The target is the Vir protein of Legionella, or possibly one domain of it.

Target sequence: MYQETMSSSSSDIRKAERRIDLLFSKFAAFYGHVWRSQFKDEVFLKFAKKEWQEALSEFADSVLTKAILNCRDFYELPPTLPQLMQCCRQIKKQTTFHVVKEGYVPANKELVESCLQRCKEFLGR

Starting antibody Fv, each chain numbered sequentially (H: marks heavy-chain residues and L: light-chain residues; target residues have no prefix): VH: EVQLVESGGGLVQPGGSLRLSCAASGFSVSDYLIHWVRQAPGKGLEWVAVINVKRGSTAYADSVKGRFTISADTSKNTAYLQMNSLRAEDTAVYYCARAMKTPYGVLAYWGQGTLVTVSS VL: DIQMTQSPSSLSASVGDRVTITCRASQDIYNRLAWYQQKPGKAPKLLIYSASTLASGVPSRFSGSGSGTDFTLTISSLQPEDFATYYCQQTYMLPLTFGQGTKVEIK

Folding the sequences together gives this model.
Amino acid sequence: MYQETMSSSSSDIRKAERRIDLLFSKFAAFYGHVWRSQFKDEVFLKFAKKEWQEALSEFADSVLTKAILNCRDFYELPPTLPQLMQCCRQIKKQTTFHVVKEGYVPANKELVESCLQRCKEFLGR
Amino acid sequence: EVQLVESGGGLVQPGGSLRLSCAASGFSVSDYLIHWVRQAPGKGLEWVAVINVKRGSTAYADSVKGRFTISADTSKNTAYLQMNSLRAEDTAVYYCARAMKTPYGVLAYWGQGTLVTVSS
Amino acid sequence: DIQMTQSPSSLSASVGDRVTITCRASQDIYNRLAWYQQKPGKAPKLLIYSASTLASGVPSRFSGSGSGTDFTLTISSLQPEDFATYYCQQTYMLPLTFGQGTKVEIK
């Protein structure tokens, strides 16, 4: 006798574990010794990953990815878990194209051209 | 010698737009985080925006998100602040500042500021 | 966001006085605290970063101390050119936030 509800739950757990493993690997690459020295004990590392997985579970992958990149680009030291959660909450507040209660923001031609120039600069690498 | 020179401030009606420039010399804008900080008349300092030019990353204060855009042109060694949908509370002297490489967030060099007045 | 609270809002002092200004963060910011001096009509000038490190060219009468949430700027012997407004700023995370300022006036 089996219960149907467990199969989608198992897939979600594995996906959440993989994104936390990626996060830890990225921070190890970004911050080097400052990050790695916090997790030298394998048992503690495993425990820490579970705590971070649970705490960050409420955030979409796109939100977490942006938060991780903001850490790389603006923070000299790795965030604590509460700080990363705060970064994620701030990014959720940063809306997509659908956020605006003030109404549609018309495309600014100068802004659009600036964005396109940055895209060309990036791709031309 | 490190220098930052703001320009483009002026009088503008509510709902209008204005573009500020921050011309840098003595360093490349690609090598340092560039910030905008504003100060309303008789008030304290408020952080507005930051750009990492090398990575193309930006961040904004909640009070300006969706209305202001920070950018840079490396060929002119200049950062910009495009301000749209301006409000009376945006009236301030706007400073650009260069951060230290380390520690982050320390604003070691400031321009002279440019005044933006948003009034009917 | 990290709120920065300065005390006092203003003070009057004489040349030669020892002046102490405090700054409190709403959460632990370790040593990620900078102090700025601003004179009327001028841009802020960095005095101290990392709570206690004196910026280049800043006179040794300025010193900073503290860590965590409580920080202090001290001017050991106030000089005429030190009458200004002083701001603390946390450098720990975005958005960068400043204290409301402390105006130091001549008595």

All structures and outcomes here are model predictions rather than experimental measurements.

Round 1. What happens when CDR-H2 takes two mutations, H:glycine 56 to leucine and H:threonine 58 to isoleucine? H:Gly56 has no lasting target contact, and H:Thr58 only grazes Phe74.

Result: Computed binding goes down, and the variant cannot be placed reliably on the target. The loop may need glycine's flexibility, though either mutation could be responsible. The starting design remains the baseline, which changes only when a round improves on it.

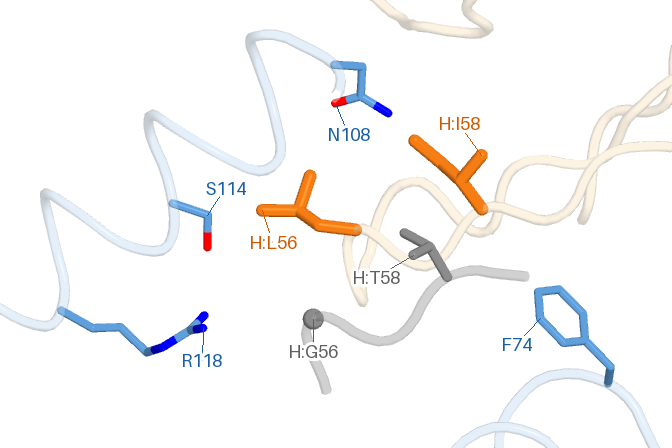
Mutations at H:56 and H:58, with target Phe74, Asn108, Ser114 and Arg118; old side chains are gray, new ones orange and target residues blue. Dashes in these pictures mark polar contacts in a single prediction; the discussion ignores those that don't recur across predictions.

Round 2. H:Val50 packs against Phe74, and H:Asn52 hydrogen-bonds to the Asp73 backbone. How do H:valine 50 to threonine and H:asparagine 52 to methionine fare together?

Result: The pair is predicted to impair binding and leaves the pose uncertain. Threonine brings polarity beside an aromatic ring, and methionine cannot replace the amide's hydrogen bond; either could hurt.

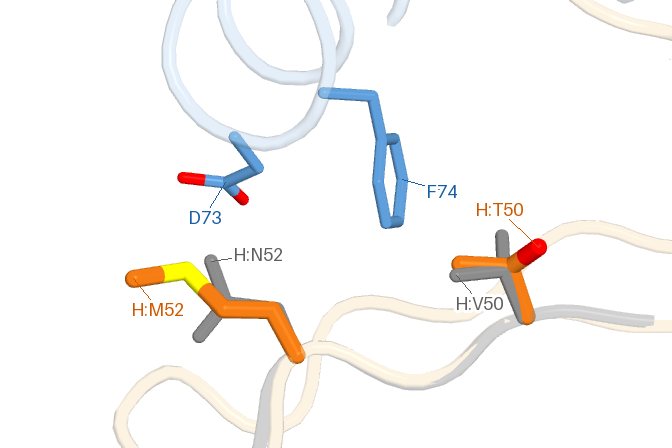
Mutations at H:50 and H:52, overlaid on the baseline pose with target Asp73 and Phe74.

Round 3. What follows from H:threonine 102 to serine with L:tyrosine 92 to serine? In CDR-H3, H:Thr102 hydrogen-bonds to Glu76; in CDR-L3, L:Tyr92 both hydrogen-bonds to Gln83 and rests against it.

Result: Computed binding holds about level, so the baseline stands. The pose moves and the packing on Gln83 disappears, but both serines keep the hydrogen bonds, suggesting that a small hydroxyl can serve.

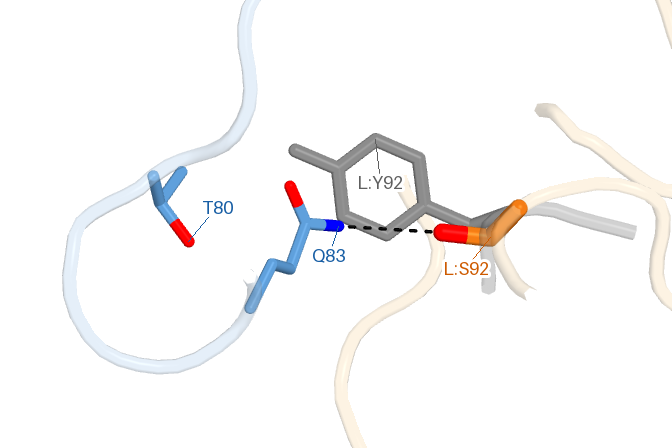
The serine mutation at L:92, with target Thr80 and Gln83.

Round 4. H:Pro103 just brushes Glu76, as L:Pro95 does Gln90. What is the effect of H:proline 103 to serine plus L:proline 95 to leucine?

Result: This variant is predicted to bind better and becomes the baseline. Both new side chains remain marginal, but the backbones of L:Tyr92 and L:Leu94 gain hydrogen bonds to Gln83 and Gln90 respectively, and L:Met93 reaches Cys87. Removing proline's constraint may let the loops settle, though the mutations' shares are unknown.

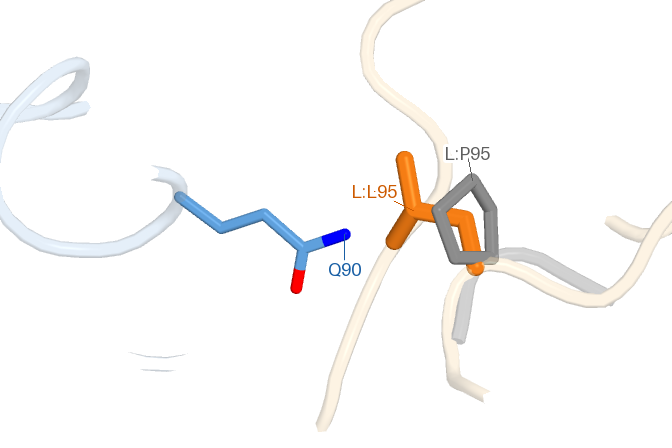
The leucine mutation at L:95, overlaid with target Gln90.

Round 5. How does the design respond to H:arginine 55 to isoleucine and H:tyrosine 104 to phenylalanine? H:Arg55 lies against Asp73 and the like-charged Arg72. H:Tyr104 covers Phe74, Tyr75 and Glu76, and its backbone hydrogen-bonds to Glu76.

Result: Predicted binding is essentially unchanged, and neither mutation is kept. H:Ile55 touches Asp73, H:Phe104 keeps Tyr75 and the backbone bond, and L:Met93 leaves Gln83. Relief from charge repulsion may offset the lost packing.

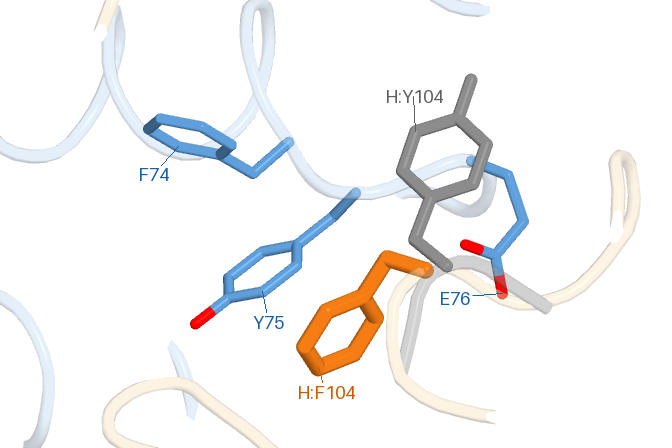
The phenylalanine mutation at H:104, overlaid with target Phe74, Tyr75 and Glu76.

Round 6. H:Leu33, in CDR-H1, presses on Phe74, which H:Thr58 skims. What comes of H:leucine 33 to asparagine with H:threonine 58 to phenylalanine?

Result: Computed binding drops sharply. In an altered pose, H:Asn33 still meets Phe74 and bonds to the Asp73 backbone, while H:Asn52 loses that bond and H:Phe58 leans on Lys66. The new contacts apparently compensate poorly for the original arrangement.

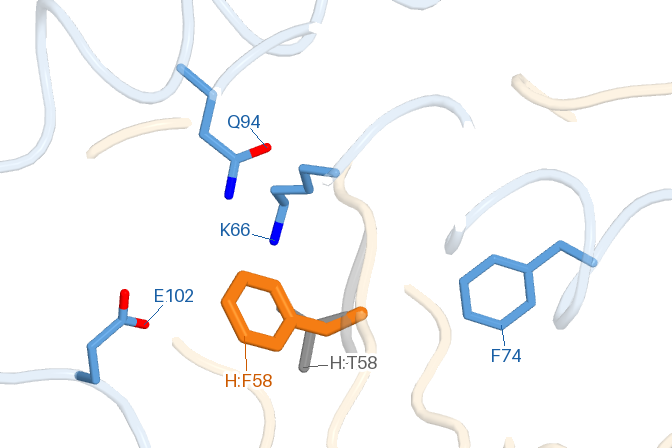
The phenylalanine mutation at H:58, overlaid with target Lys66, Phe74, Gln94 and Glu102.

Round 7. What about H:leucine 33 to phenylalanine alongside H:serine 57 to asparagine? Both original residues contact Phe74, and H:Ser57 also packs on and hydrogen-bonds to Asp73.

Result: The variant is predicted to bind worse. H:Phe33 spans Asp73 and Phe74, and H:Asn57 bonds to Lys66, Asn70 and Asp73. However, the antibody shifts, losing its backbone bonds to Glu76, Gln83 and Gln90. Added bulk probably displaces the other loops.

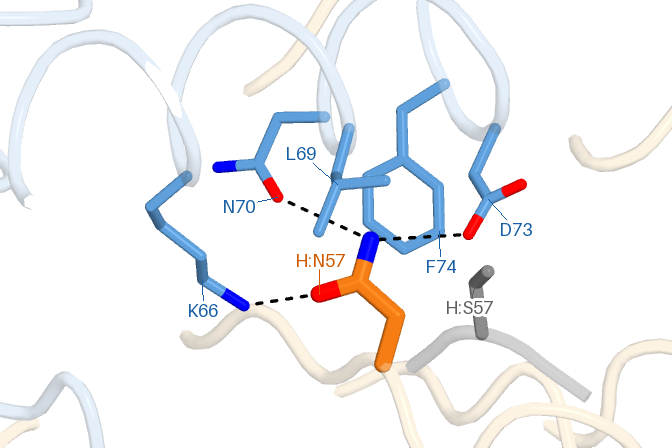
The asparagine mutation at H:57, with target Lys66, Asn70, Asp73 and Phe74.

Round 8. H:Ser57 sits against Asp73 and Phe74. What does H:serine 57 to threonine do alone?

Result: It is predicted to impair binding severely. Threonine retains the Asp73 hydrogen bond but loses Phe74, and the repositioned antibody gives up the H:Asn52 bond and the CDR-L3 backbone bonds to Gln83 and Gln90. Even an extra methyl group seems too much here.

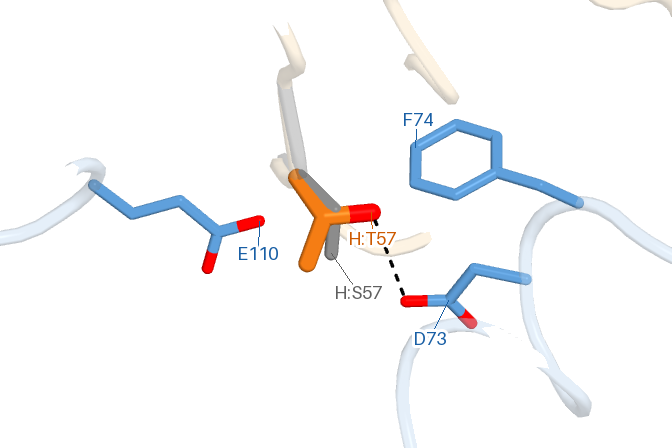
The threonine mutation at H:57, overlaid with target Asp73, Phe74 and Glu110.

Round 9. L:Met93 lies along Gln83, Gln86 and Cys87 on a target helix. How does L:methionine 93 to asparagine perform?

Result: Computed binding falls steeply. Asparagine makes only glancing contacts, the pose changes, and backbone bonds to Glu76 and Gln90 vanish, despite a new H:Arg55 salt bridge to Asp73. A short polar side chain probably cannot fill methionine's place.

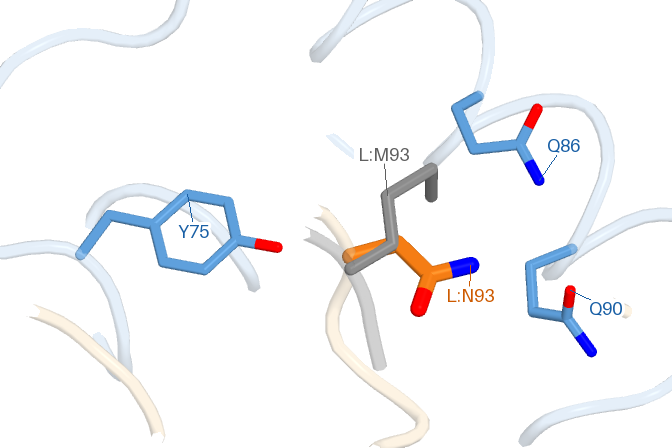
The asparagine mutation at L:93, overlaid with target Tyr75, Gln86 and Gln90.

Round 10. What is the outcome of H:asparagine 52 to isoleucine, at the residue bonded to the Asp73 backbone?

Result: The design is predicted to bind much worse, with no dependable pose. Like methionine in round 2, isoleucine lacks a side-chain hydrogen-bond donor, which points to the amide as an anchor.

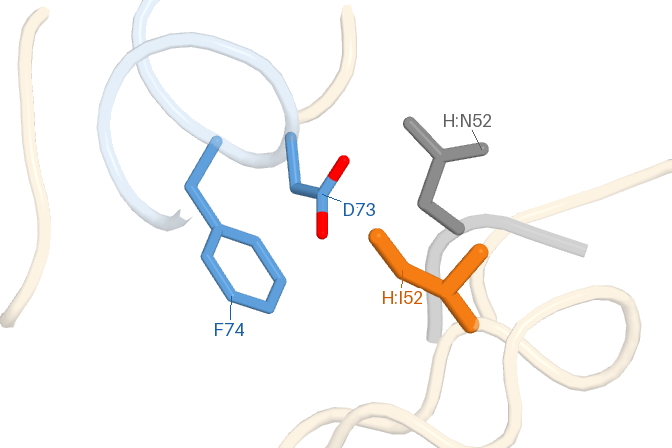
The isoleucine mutation at H:52, with target Asp73 and Phe74.

Round 11. Neither H:Ser28 nor H:Val29, in CDR-H1, touches the target consistently. What do H:serine 28 to threonine and H:valine 29 to isoleucine bring?

Result: Computed binding goes up, and both join the baseline. The new residues make no steady target contact either, so contacts do not explain the gain.

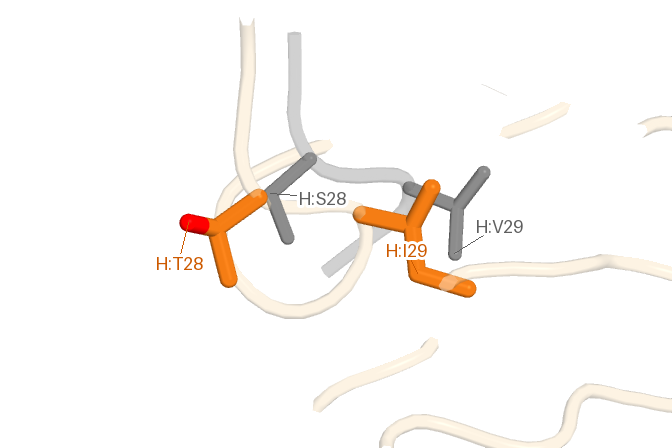
Mutations at H:28 and H:29, with no target residue near enough to draw.

Round 12. How do H:arginine 55 to lysine and H:serine 57 to tyrosine work out? The original residues flank Asp73, with H:Arg55 also touching Arg72 and H:Ser57 touching Phe74.

Result: Predicted binding worsens greatly, and no trustworthy pose emerges. Lysine preserves the charge, so tyrosine's bulk is the likelier cause given round 8, although it is not tested alone.

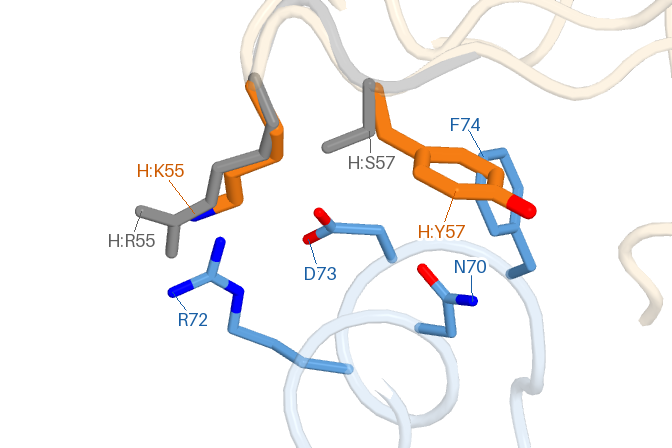
Mutations at H:55 and H:57, overlaid on the baseline pose with target Asn70, Arg72, Asp73 and Phe74.

Round 13. H:Arg55 contacts Arg72 and Asp73, while L:Met93 contacts Gln83, Gln86 and Cys87. What happens with H:arginine 55 to glycine and L:methionine 93 to isoleucine?

Result: Computed binding goes far down. H:Gly55 scarcely reaches the target. L:Ile93 keeps methionine's partners, yet the antibody moves and loses backbone bonds to Glu76 and Gln90. Missing packing at H:55 or branching at L:93 could be to blame.

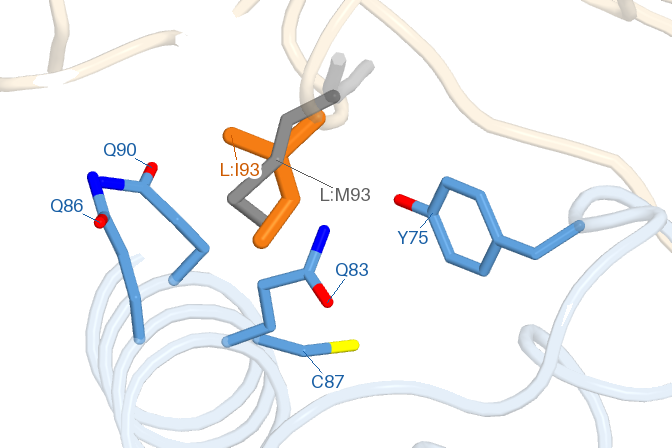
The isoleucine mutation at L:93, with target Tyr75, Gln83, Gln86, Cys87 and Gln90.

Round 14. H:Leu33 packs against Phe74. What does H:leucine 33 to glycine do?

Result: It is predicted to impair binding heavily. Glycine loses contact, H:Asn52 meets Phe74 in a shifted pose, and the H:Tyr104 backbone bond to Glu76 breaks. Together with rounds 6 and 7, this suggests that the site suits a medium-sized nonpolar side chain.

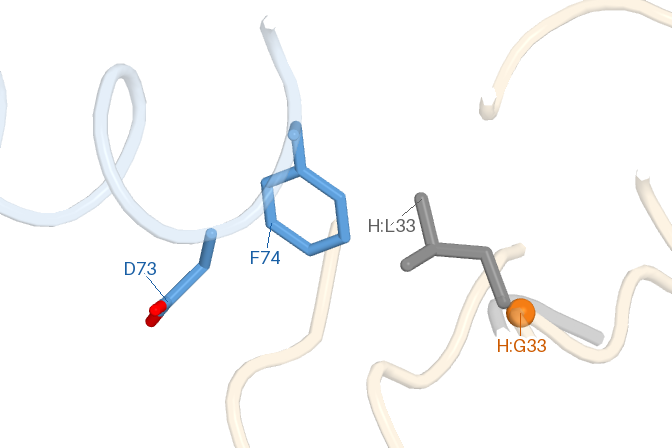
The glycine mutation at H:33, with target Asp73 and Phe74.

Round 15. H:Gly105, in CDR-H3, has no persistent target contact. How does H:glycine 105 to leucine fare?

Result: The mutation is predicted to improve binding and enters the baseline. Leucine packs against Tyr75, probably adding nonpolar contact where there is room for it.

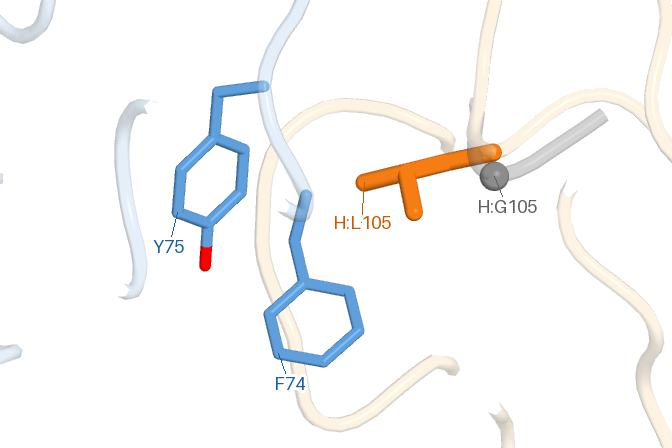
The leucine mutation at H:105, with target Phe74 and Tyr75.

The best design carries H:Thr28, H:Ile29, H:Ser103, H:Leu105 and L:Leu95. It has a confidently modelled interface and is predicted to bind far better than the start.

Final sequence: VH: EVQLVESGGGLVQPGGSLRLSCAASGFTISDYLIHWVRQAPGKGLEWVAVINVKRGSTAYADSVKGRFTISADTSKNTAYLQMNSLRAEDTAVYYCARAMKTSYLVLAYWGQGTLVTVSS VL: DIQMTQSPSSLSASVGDRVTITCRASQDIYNRLAWYQQKPGKAPKLLIYSASTLASGVPSRFSGSGSGTDFTLTISSLQPEDFATYYCQQTYMLLLTFGQGTKVEIK

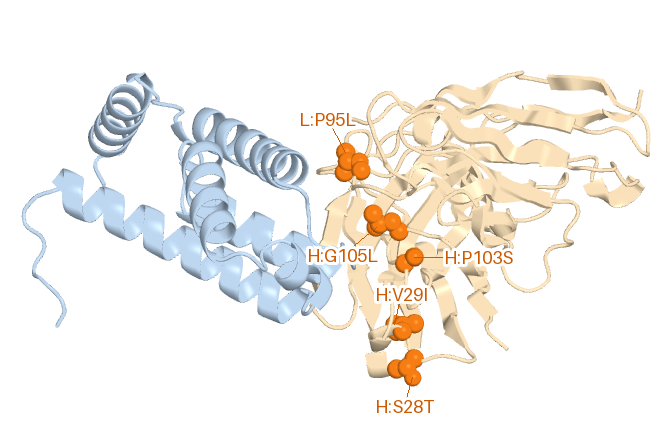
The final complex, with the target pale blue, the binder pale orange and side chains that differ from the start as orange spheres.

Against this target, the predictions favor nonpolar packing around Phe74 and Tyr75, held in place by hydrogen bonds. H:Leu33, H:Val50 and L:Leu94 surround Phe74, while an aromatic ring at H:104 and leucine at H:105 cover Tyr75. Asp73 suits an amide at H:52 and a small serine at H:57. Flexible L:Met93 fits along Gln83, Gln86 and Cys87, and L:Arg32 offers Glu76 a salt bridge.

The models also favor preserving the backbone bonds from H:104 to Glu76, L:94 to Tyr75 and L:92 to Gln83, and replacing the prolines at H:103 and L:95 as a pair. They argue against enlarging H:57, stripping the side chain from H:33, making H:52 nonpolar or making L:93 short and polar. New contacts are a poor trade when they come at the cost of these anchors.